# Mutating a nanobody against a bacterial NIPSNAP domain-containing protein

Target, a NIPSNAP domain-containing protein: MLIPPAVDATNRCYGKFGDAYQWSGIMRIVELLQYTLEPGTGQEFHLVMVEISAHLHNQAGIDVVAFGCSLHDEDSYYLLRAFDDIEHMKASQEAFYGSEAWQKGPRQAIIERIKASVKSIMNLPETVIDGLRN

Starting nanobody, numbered sequentially rather than by an antibody scheme: EVQLVESGGGLVQPGGSLRLSCAASGFTSSILAIGWFRQAPGQEREFVALIRRFSGSTDYEDSAKGRFTISRDNAKNTVYLQMNSLKPEDTGVYFCAARAIVTRRLGVIDYWGQGTQVTVSS

In silico complex, binder last:
Amino acid sequence: MLIPPAVDATNRCYGKFGDAYQWSGIMRIVELLQYTLEPGTGQEFHLVMVEISAHLHNQAGIDVVAFGCSLHDEDSYYLLRAFDDIEHMKASQEAFYGSEAWQKGPRQAIIERIKASVKSIMNLPETVIDGLRN
Amino acid sequence: EVQLVESGGGLVQPGGSLRLSCAASGFTSSILAIGWFRQAPGQEREFVALIRRFSGSTDYEDSAKGRFTISRDNAKNTVYLQMNSLKPEDTGVYFCAARAIVTRRLGVIDYWGQGTQVTVSS
């Protein structure tokens, strides 16, 4: 039997089910980057992402939603980032990639491993973005 | 590590106005958006309005459109909800919430204030 969460919220586990829909319907844009990496470098690229680059993104206020090696090929890599709108994305990325923290930090390790990149920009609800987080 | 303090609630007659304030402190540079939610007795907490940190763009639930305005003062790290043309169905506890980037791990977290009571009654 299915019981509506709204009716029983105070008497049931309030957490996961109710919380998942609190921001529903609110839209942001998501950039999907897909990288082809130099052969054999996927694991090293991922370590730079986990240890350095993703943290620098967060410190710059960029919402890194998900990233990792593709299951089919460790040298194929995905990155999802969320922004308020196109102008926020352009301004934020221009500031980030121009920053000293990036340029003197992980920049060379990242760009020397990327052979090619493709991106798509999507408008997604917050609930979908939260579902993509890893 | 983000703290939110609401103020400005109270008792008001139908058709009246209130202005809620939410002062944010702590690691506020991690905040992506601040919003207002309300909870009526016996009901689920529901979205009212939000303002995004970087763009300043706003979203409202349907019944708030045209009556409520969310705004911010970045110098004070404070977000306001101006509520006009208040109705008895607007009665509830209003919570400020902030969606923020987690500094020690990837992802986001929601911070919540303790809430401020709004009562619209004759």

All structures and mutation effects here come from computation, and none has been measured in the lab.

## 1. Leu106Pro

Leu106, in the nanobody's CDR3, rests against the target's Phe67. Changing it to proline is predicted to be harmless but brings no gain, so the starting design remains the parent, the best design so far.

Proline keeps the Phe67 contact, and the framework's Arg45 and Trp112 now reach the target's Tyr21. A compact ring apparently covers Phe67 about as well as leucine does.

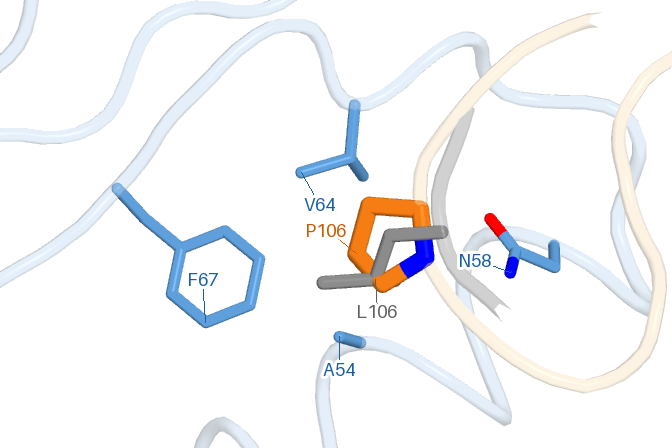
Leu106Pro near the target's Val64 and Phe67, with the old side chain in gray, the new one in orange and target residues in blue. These views use one predicted model apiece and draw its polar contacts as dashes; the text counts only contacts that most of the models share.

## 2. Leu32Val

In CDR1, Leu32 lies against the target's Asp63. Shortening it to valine is predicted to be very harmful, and the parent stays.

No reliable complex emerges, so there are no new contacts to read. Valine is a carbon shorter and branches next to the backbone, so it may fall short of Asp63 or distort the loop.

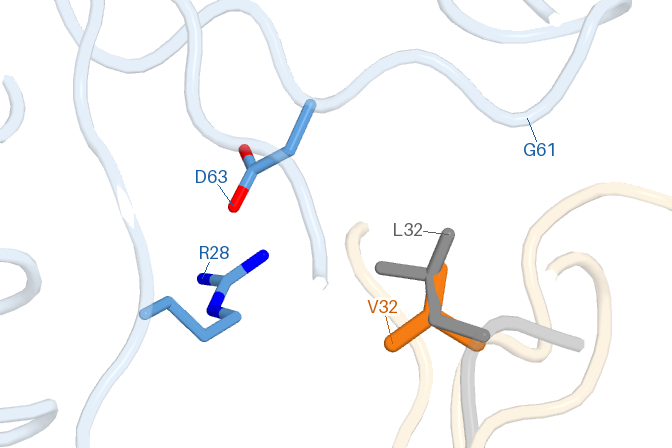
Leu32Val with the target's Arg28, Gly61 and Asp63.

## 3. Ile101Asp

Ile101 of CDR3 sits on the target loop carrying Asn58, Gly61 and Asp63. An aspartate here is predicted to be severely harmful and is dropped.

This candidate cannot be placed on the target with confidence. It removes a hydrophobic side chain and puts a negative charge beside Asp63, so lost packing and repulsion are both plausible causes.

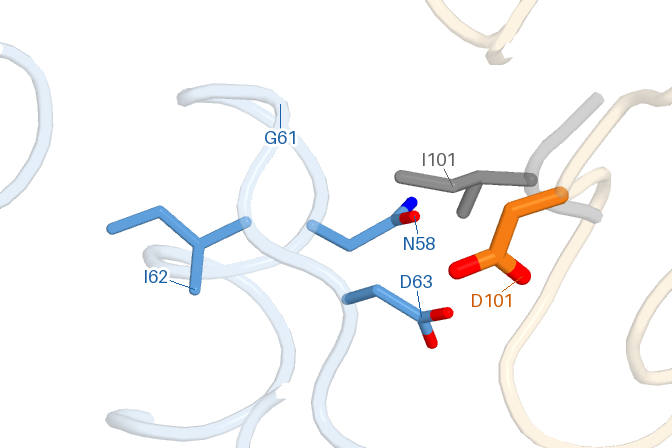
Ile101Asp with the target's Asn58, Gly61, Ile62 and Asp63.

## 4. Arg104Gly/Leu106Thr

Both positions are in CDR3, where Arg104 has no lasting contact with the target and Leu106 touches its Phe67. Together the mutations are predicted to be helpful, and this candidate becomes the parent.

The backbones of Gly104 and neighboring Arg105 hydrogen-bond to the target's Asn58. Thr106 lies against the target's Val64, Val65 and Phe67, and hydrogen-bonds through its backbone to Arg133 and through its side chain to the backbone of Asn134. Glycine may let the loop settle closer while threonine suits a partly polar site, but neither can be credited alone.

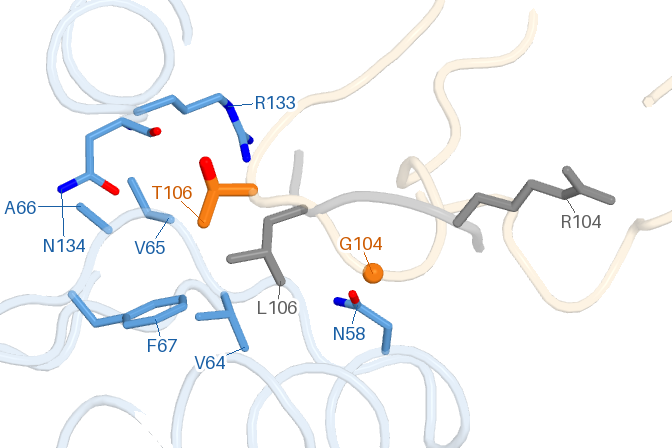
Arg104Gly/Leu106Thr with the target's Asn58, Val64, Val65, Phe67, Arg133 and Asn134.

## 5. Arg52Leu

Arg52, in CDR2, hydrogen-bonds to the backbone of the target's Met27 and leans on Asp84. Leucine in its place is predicted to be helpful and is carried forward in the new parent.

The hydrogen bond goes, and Leu52 nestles among the target's Ile26, Arg28 and Asp84. The nanobody shifts: its Arg45 meets the target's Tyr21, and its Phe47 moves from Ile26 to Trp23 and Ser24. Leucine probably matches hydrophobic Ile26 better, and it also removes a positive charge from the neighborhood of Arg28.

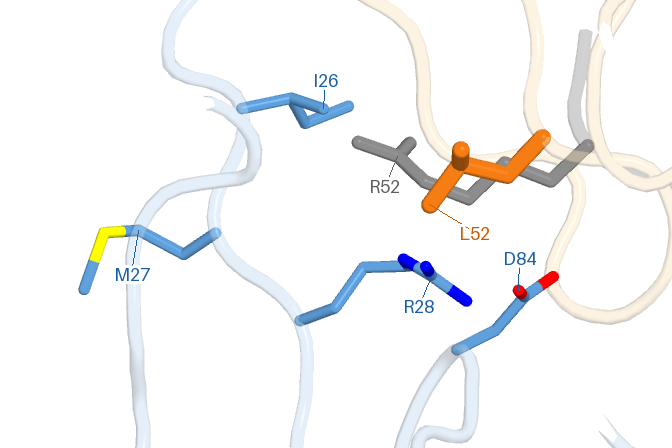
Arg52Leu with the target's Ile26, Met27, Arg28 and Asp84.

## 6. Arg99Lys/Val102Leu

In CDR3, Arg99 lies against the target's Trp23 and forms salt bridges with Glu126 and Asp130, while Val102 only grazes Asn58. The pair is predicted to be harmless, with no advantage over the parent, which stays.

Lys99 preserves the packing and the salt bridges, and the Leu102 backbone hydrogen-bonds to Asn58. A long side chain with a positive tip seems to be what matters at position 99.

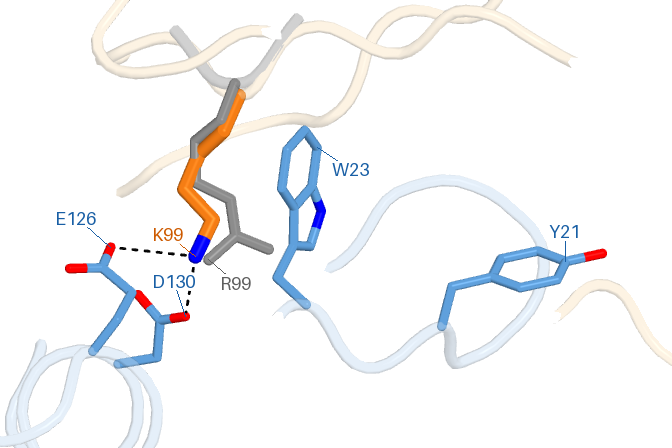
Arg99Lys with the target's Tyr21, Trp23, Glu126 and Asp130.

## 7. Phe54Ile/Val102Tyr

Phe54 of CDR2 rests on the target's Asp84 and His88, with a backbone hydrogen bond to Asp84. Val102 of CDR3 just brushes the target's Asn58. This combination is predicted to be harmful and is not kept.

Ile54 retains the hydrogen bond and His88 but no longer packs against Asp84. Tyr102 hardly engages Asn58, and the nanobody's Leu50 picks up the target's Ser24. Losing the aromatic ring beside His88 may be the cost, though the tyrosine could contribute.

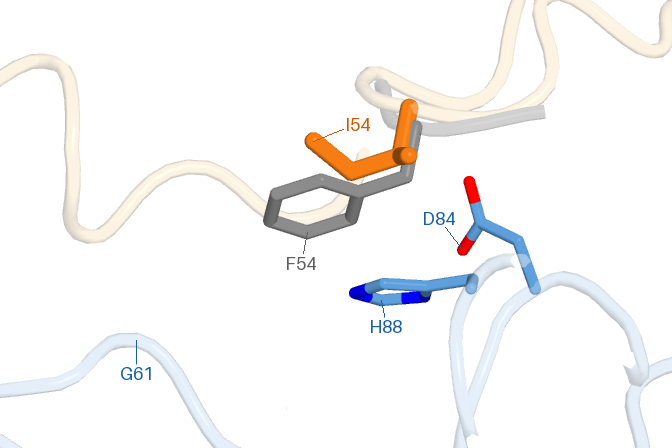
Phe54Ile with the target's Gly61, Asp84 and His88.

## 8. Phe54Ala/Ala97Pro

Here Phe54 gives up the ring that meets the target's Asp84 and His88, and Ala97, which touches the target's Trp23 from the base of CDR3, becomes proline. The result is predicted to be harmful, leaving the parent in place.

Both new residues keep their old partners. Elsewhere, the nanobody's Leu50 and Ile109 reach the target's Ser24 and Gly15, respectively, and its Arg99 comes close to the target's Arg133. That meeting of positive charges, the smaller surface of alanine or strain from proline could each be responsible.

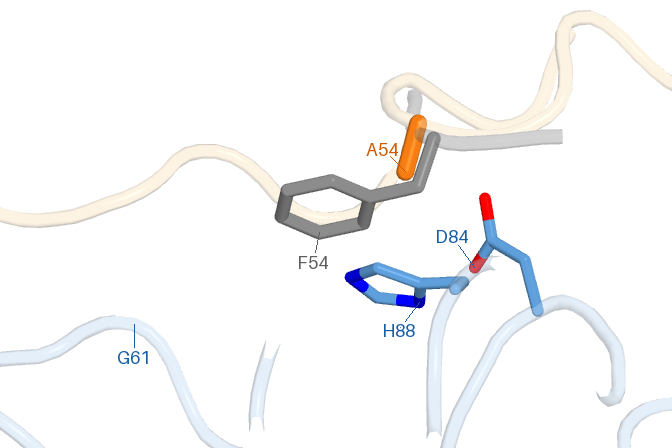
Phe54Ala with the target's Gly61, Asp84 and His88.

## 9. Thr106Met

In the current parent, Thr106 of CDR3 contacts the target's Val64 and Phe67, without the hydrogen bonds seen in candidate 4. Methionine is predicted to be harmless but no better, so threonine stays.

Met106 covers the same residues, while the nanobody's Ile101 loses touch with the target's Asp63. This hydrophobic patch appears to accept side chains of quite different shapes.

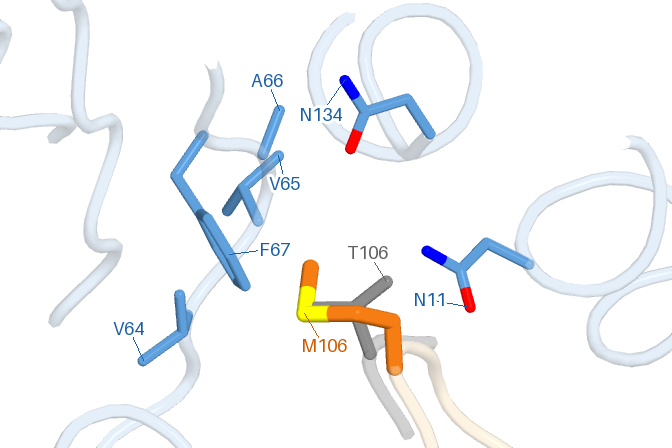
Thr106Met with the target's Val64, Val65, Phe67 and Asn134.

## 10. Leu52Asn

Leu52 of CDR2 sits among the target's Ile26, Arg28 and Asp84. Swapping it for asparagine is predicted to be very harmful, and leucine is retained.

The candidate has no trustworthy pose. Asparagine is close to leucine in size but polar, which suggests that hydrophobic surface matters here. Even the original arginine offers some along its carbon chain.

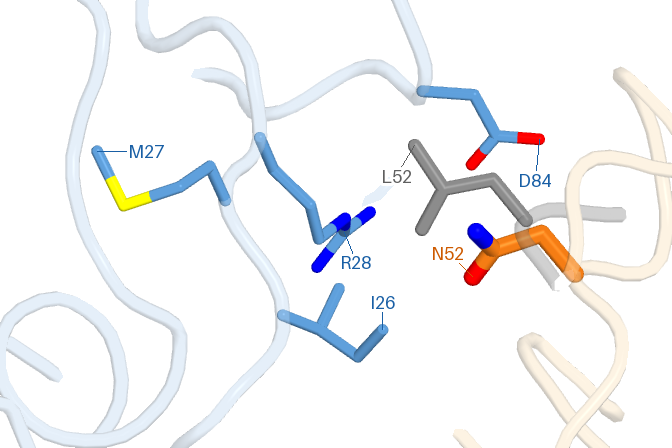
Leu52Asn with the target's Ile26, Met27, Arg28 and Asp84.

## 11. Arg99Tyr

Arg99 links CDR3 to the target's Glu126 and Asp130 by salt bridges and also touches Trp23. A tyrosine is predicted to be highly harmful, so the parent is unchanged.

No dependable binding arrangement is found. Tyrosine could in principle pack against tryptophan, but it is neutral and bulky. Given that lysine is tolerated in candidate 6, the missing positive charge is the likeliest cause.

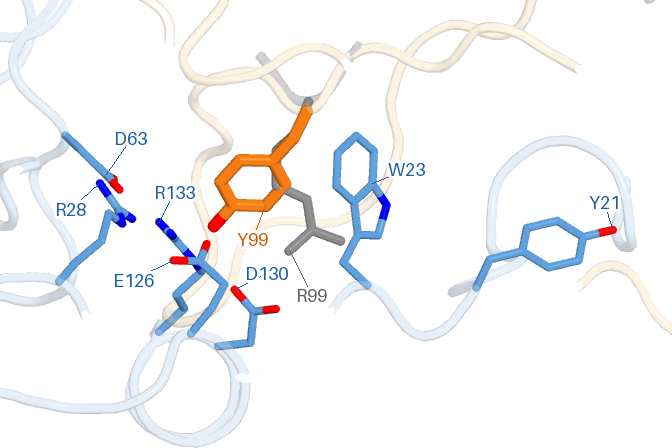
Arg99Tyr, laid onto the parent's pose, with the target's Trp23, Glu126, Asp130 and Arg133.

## 12. Phe54Trp

This mutation enlarges the CDR2 ring that lies on the target's Asp84 and His88. It is predicted to be harmless, about level with the parent, and is not adopted.

Trp54 keeps the backbone hydrogen bond to Asp84 and the His88 contact, but packs against the target's Glu87 in place of Asp84. The nanobody's Ala33 also settles against the target's Trp23. One flat aromatic face can apparently stand in for another.

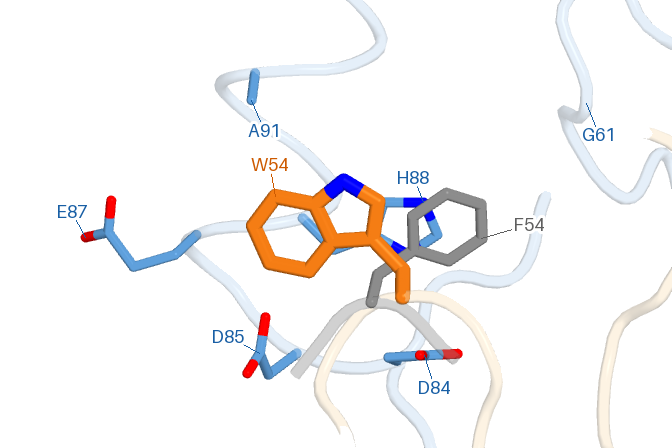
Phe54Trp with the target's Asp84, Glu87 and His88.

## 13. Leu50Ile

Leu50, at the start of CDR2, touches the target's Trp23 and Ile26. Its isomer isoleucine is predicted to be harmless, with nothing gained, so the parent keeps leucine.

Ile50 has the same partners. Hydrophobic bulk probably counts for more here than where the side chain branches.

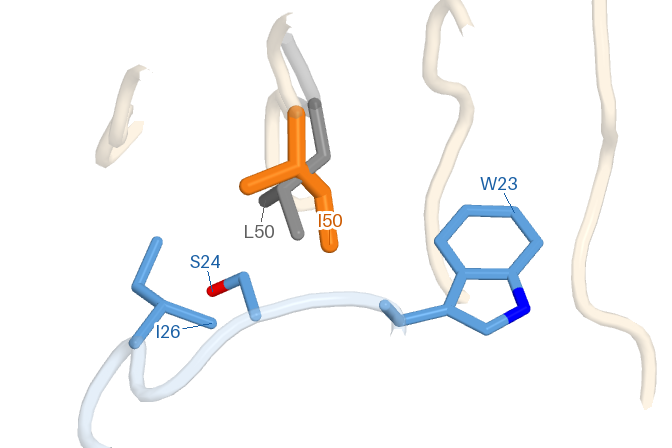
Leu50Ile with the target's Trp23, Ser24 and Ile26.

## 14. Ala33Val/Leu52Ile

Ala33 of CDR1 is only just within reach of the target's Trp23, and Leu52 of CDR2 contacts Ile26, Arg28 and Asp84. The double mutation is predicted to be severely harmful and is discarded.

The modelled complex is too uncertain to interpret. Both new residues branch next to the backbone, so valine might crowd Trp23 or isoleucine might fit poorly in leucine's space. This candidate cannot separate those possibilities.

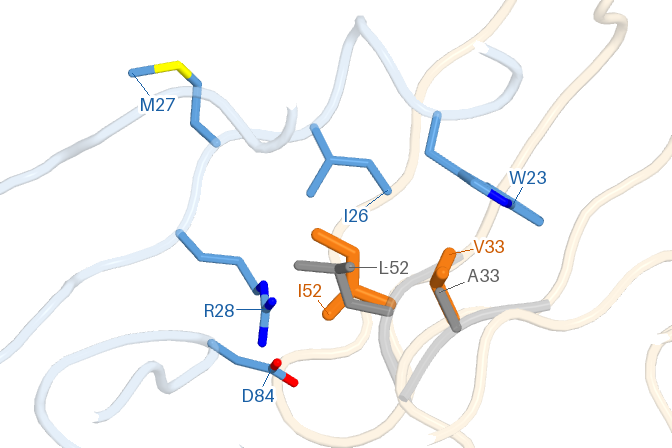
Ala33Val/Leu52Ile with the target's Trp23, Ile26, Arg28 and Asp84.

## 15. Ser55Lys/Arg105Gln

Ser55 of CDR2 sits against the target's Asp84, hydrogen-bonding to it through both backbone and hydroxyl. Arg105 of CDR3 bonds through its backbone to the target's Asn58. Mutating both is predicted to be very harmful, and neither change is kept.

The backbone bonds survive, and Lys55 touches Asp84 and Asp85, but the hydroxyl's bond is gone and no salt bridge replaces it. The nanobody shifts, its Phe47 leaving the target's Trp23 and its Leu50 meeting Ser24. Losing serine's close fit is a plausible cause, although Gln105 may share the blame.

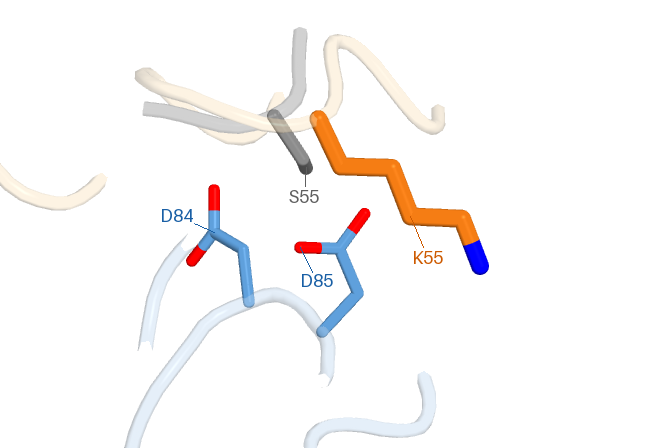
Ser55Lys with the target's Asp84 and Asp85.

## 16. Leu52Arg/Gly104Arg

This candidate restores two starting arginines while keeping Thr106. In the parent, Leu52 meets the target's Ile26, Arg28 and Asp84, and Gly104 now only skims its His55. The reversion is predicted to be strongly harmful, so the parent stands.

Arg52 regains its bond to the target's Met27 backbone and still touches Asp84, but loses Ile26 and Arg28. Arg104 scarcely reaches His55. The pose shifts, with the nanobody's Arg45 leaving Tyr21 and its Phe47 returning from Trp23 and Ser24 to Ile26. New contacts from its Thr103 to His55 and Trp112 to Gln22 evidently do not compensate. Thr106 alone thus seems unable to deliver the earlier gains.

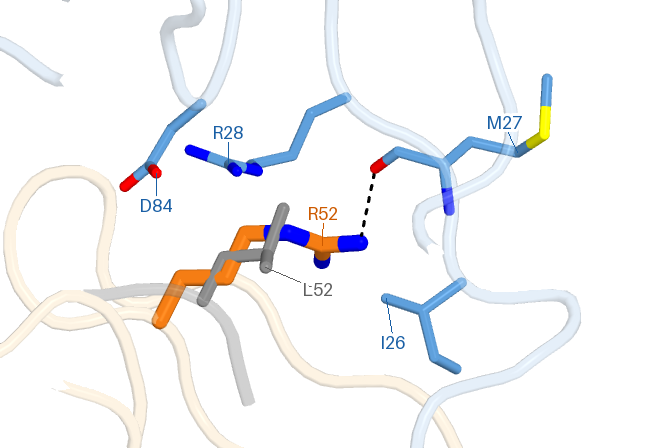
Leu52Arg with the target's Ile26, Met27, Arg28 and Asp84.

## 17. Phe54Leu

Phe54, the CDR2 residue against the target's Asp84 and His88, becomes leucine with no accompanying mutation. This is predicted to be very harmful, and phenylalanine stays.

Leu54 holds the backbone bond to Asp84 and the His88 contact but stops packing against Asp84. Tryptophan loses that packing too without penalty, so the better inference is that this site favors an aromatic ring beside His88. The contacts do not explain why the penalty is larger than in candidates 7 and 8.

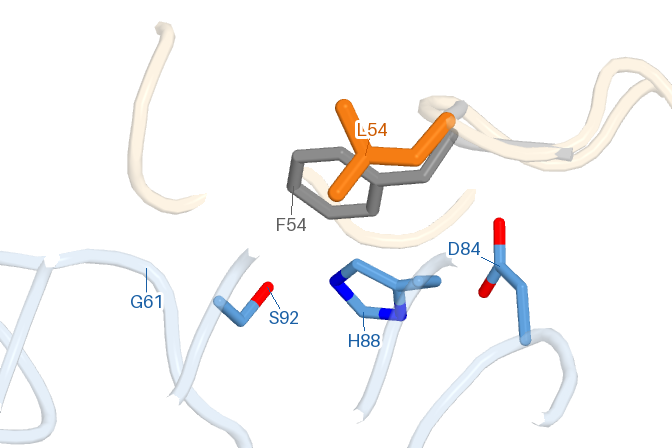
Phe54Leu with the target's Gly61, Asp84, His88 and Ser92.

## What this target wants from a binder

The best design is candidate 5, which carries Arg52Leu/Arg104Gly/Leu106Thr. It is predicted to be far better than the start, with a confidently modelled interface.

Its sequence: EVQLVESGGGLVQPGGSLRLSCAASGFTSSILAIGWFRQAPGQEREFVALILRFSGSTDYEDSAKGRFTISRDNAKNTVYLQMNSLKPEDTGVYFCAARAIVTGRTGVIDYWGQGTQVTVSS

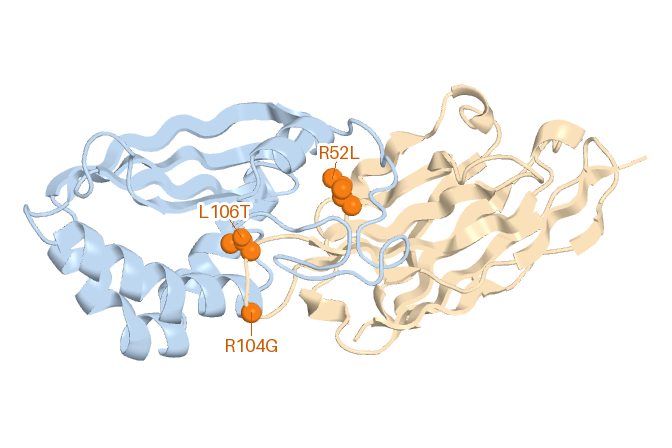
The whole final complex, with the target in pale blue, the nanobody in pale orange and side chains that differ from the start as orange spheres.

The predictions favor hydrophobic cover for the target's Tyr21 to Ile26 stretch, especially Trp23, which is surrounded by the nanobody's Phe37, Phe47, Leu50, Ala97, Arg99 and hydrogen-bonding Asp110. In CDR2 they favor leucine or isoleucine at 50, leucine at 52, an aromatic ring at 54 beside the target's His88, and probably serine at 55 to bond with Asp84.

In CDR3 they favor a long, positive side chain at 99 for the target's Glu126 and Asp130, and isoleucine at 101, which joins CDR1's Leu32 against the target's Asp63. Gly104 and Thr106 help as a pair, though position 106 accepts several side chains that reach the target's Phe67.

The changes they disfavor are valine at 32, asparagine or arginine at 52, a non-aromatic residue at 54, tyrosine at 99 and aspartate at 101, along with the pairs Ala33Val/Leu52Ile and Ser55Lys/Arg105Gln.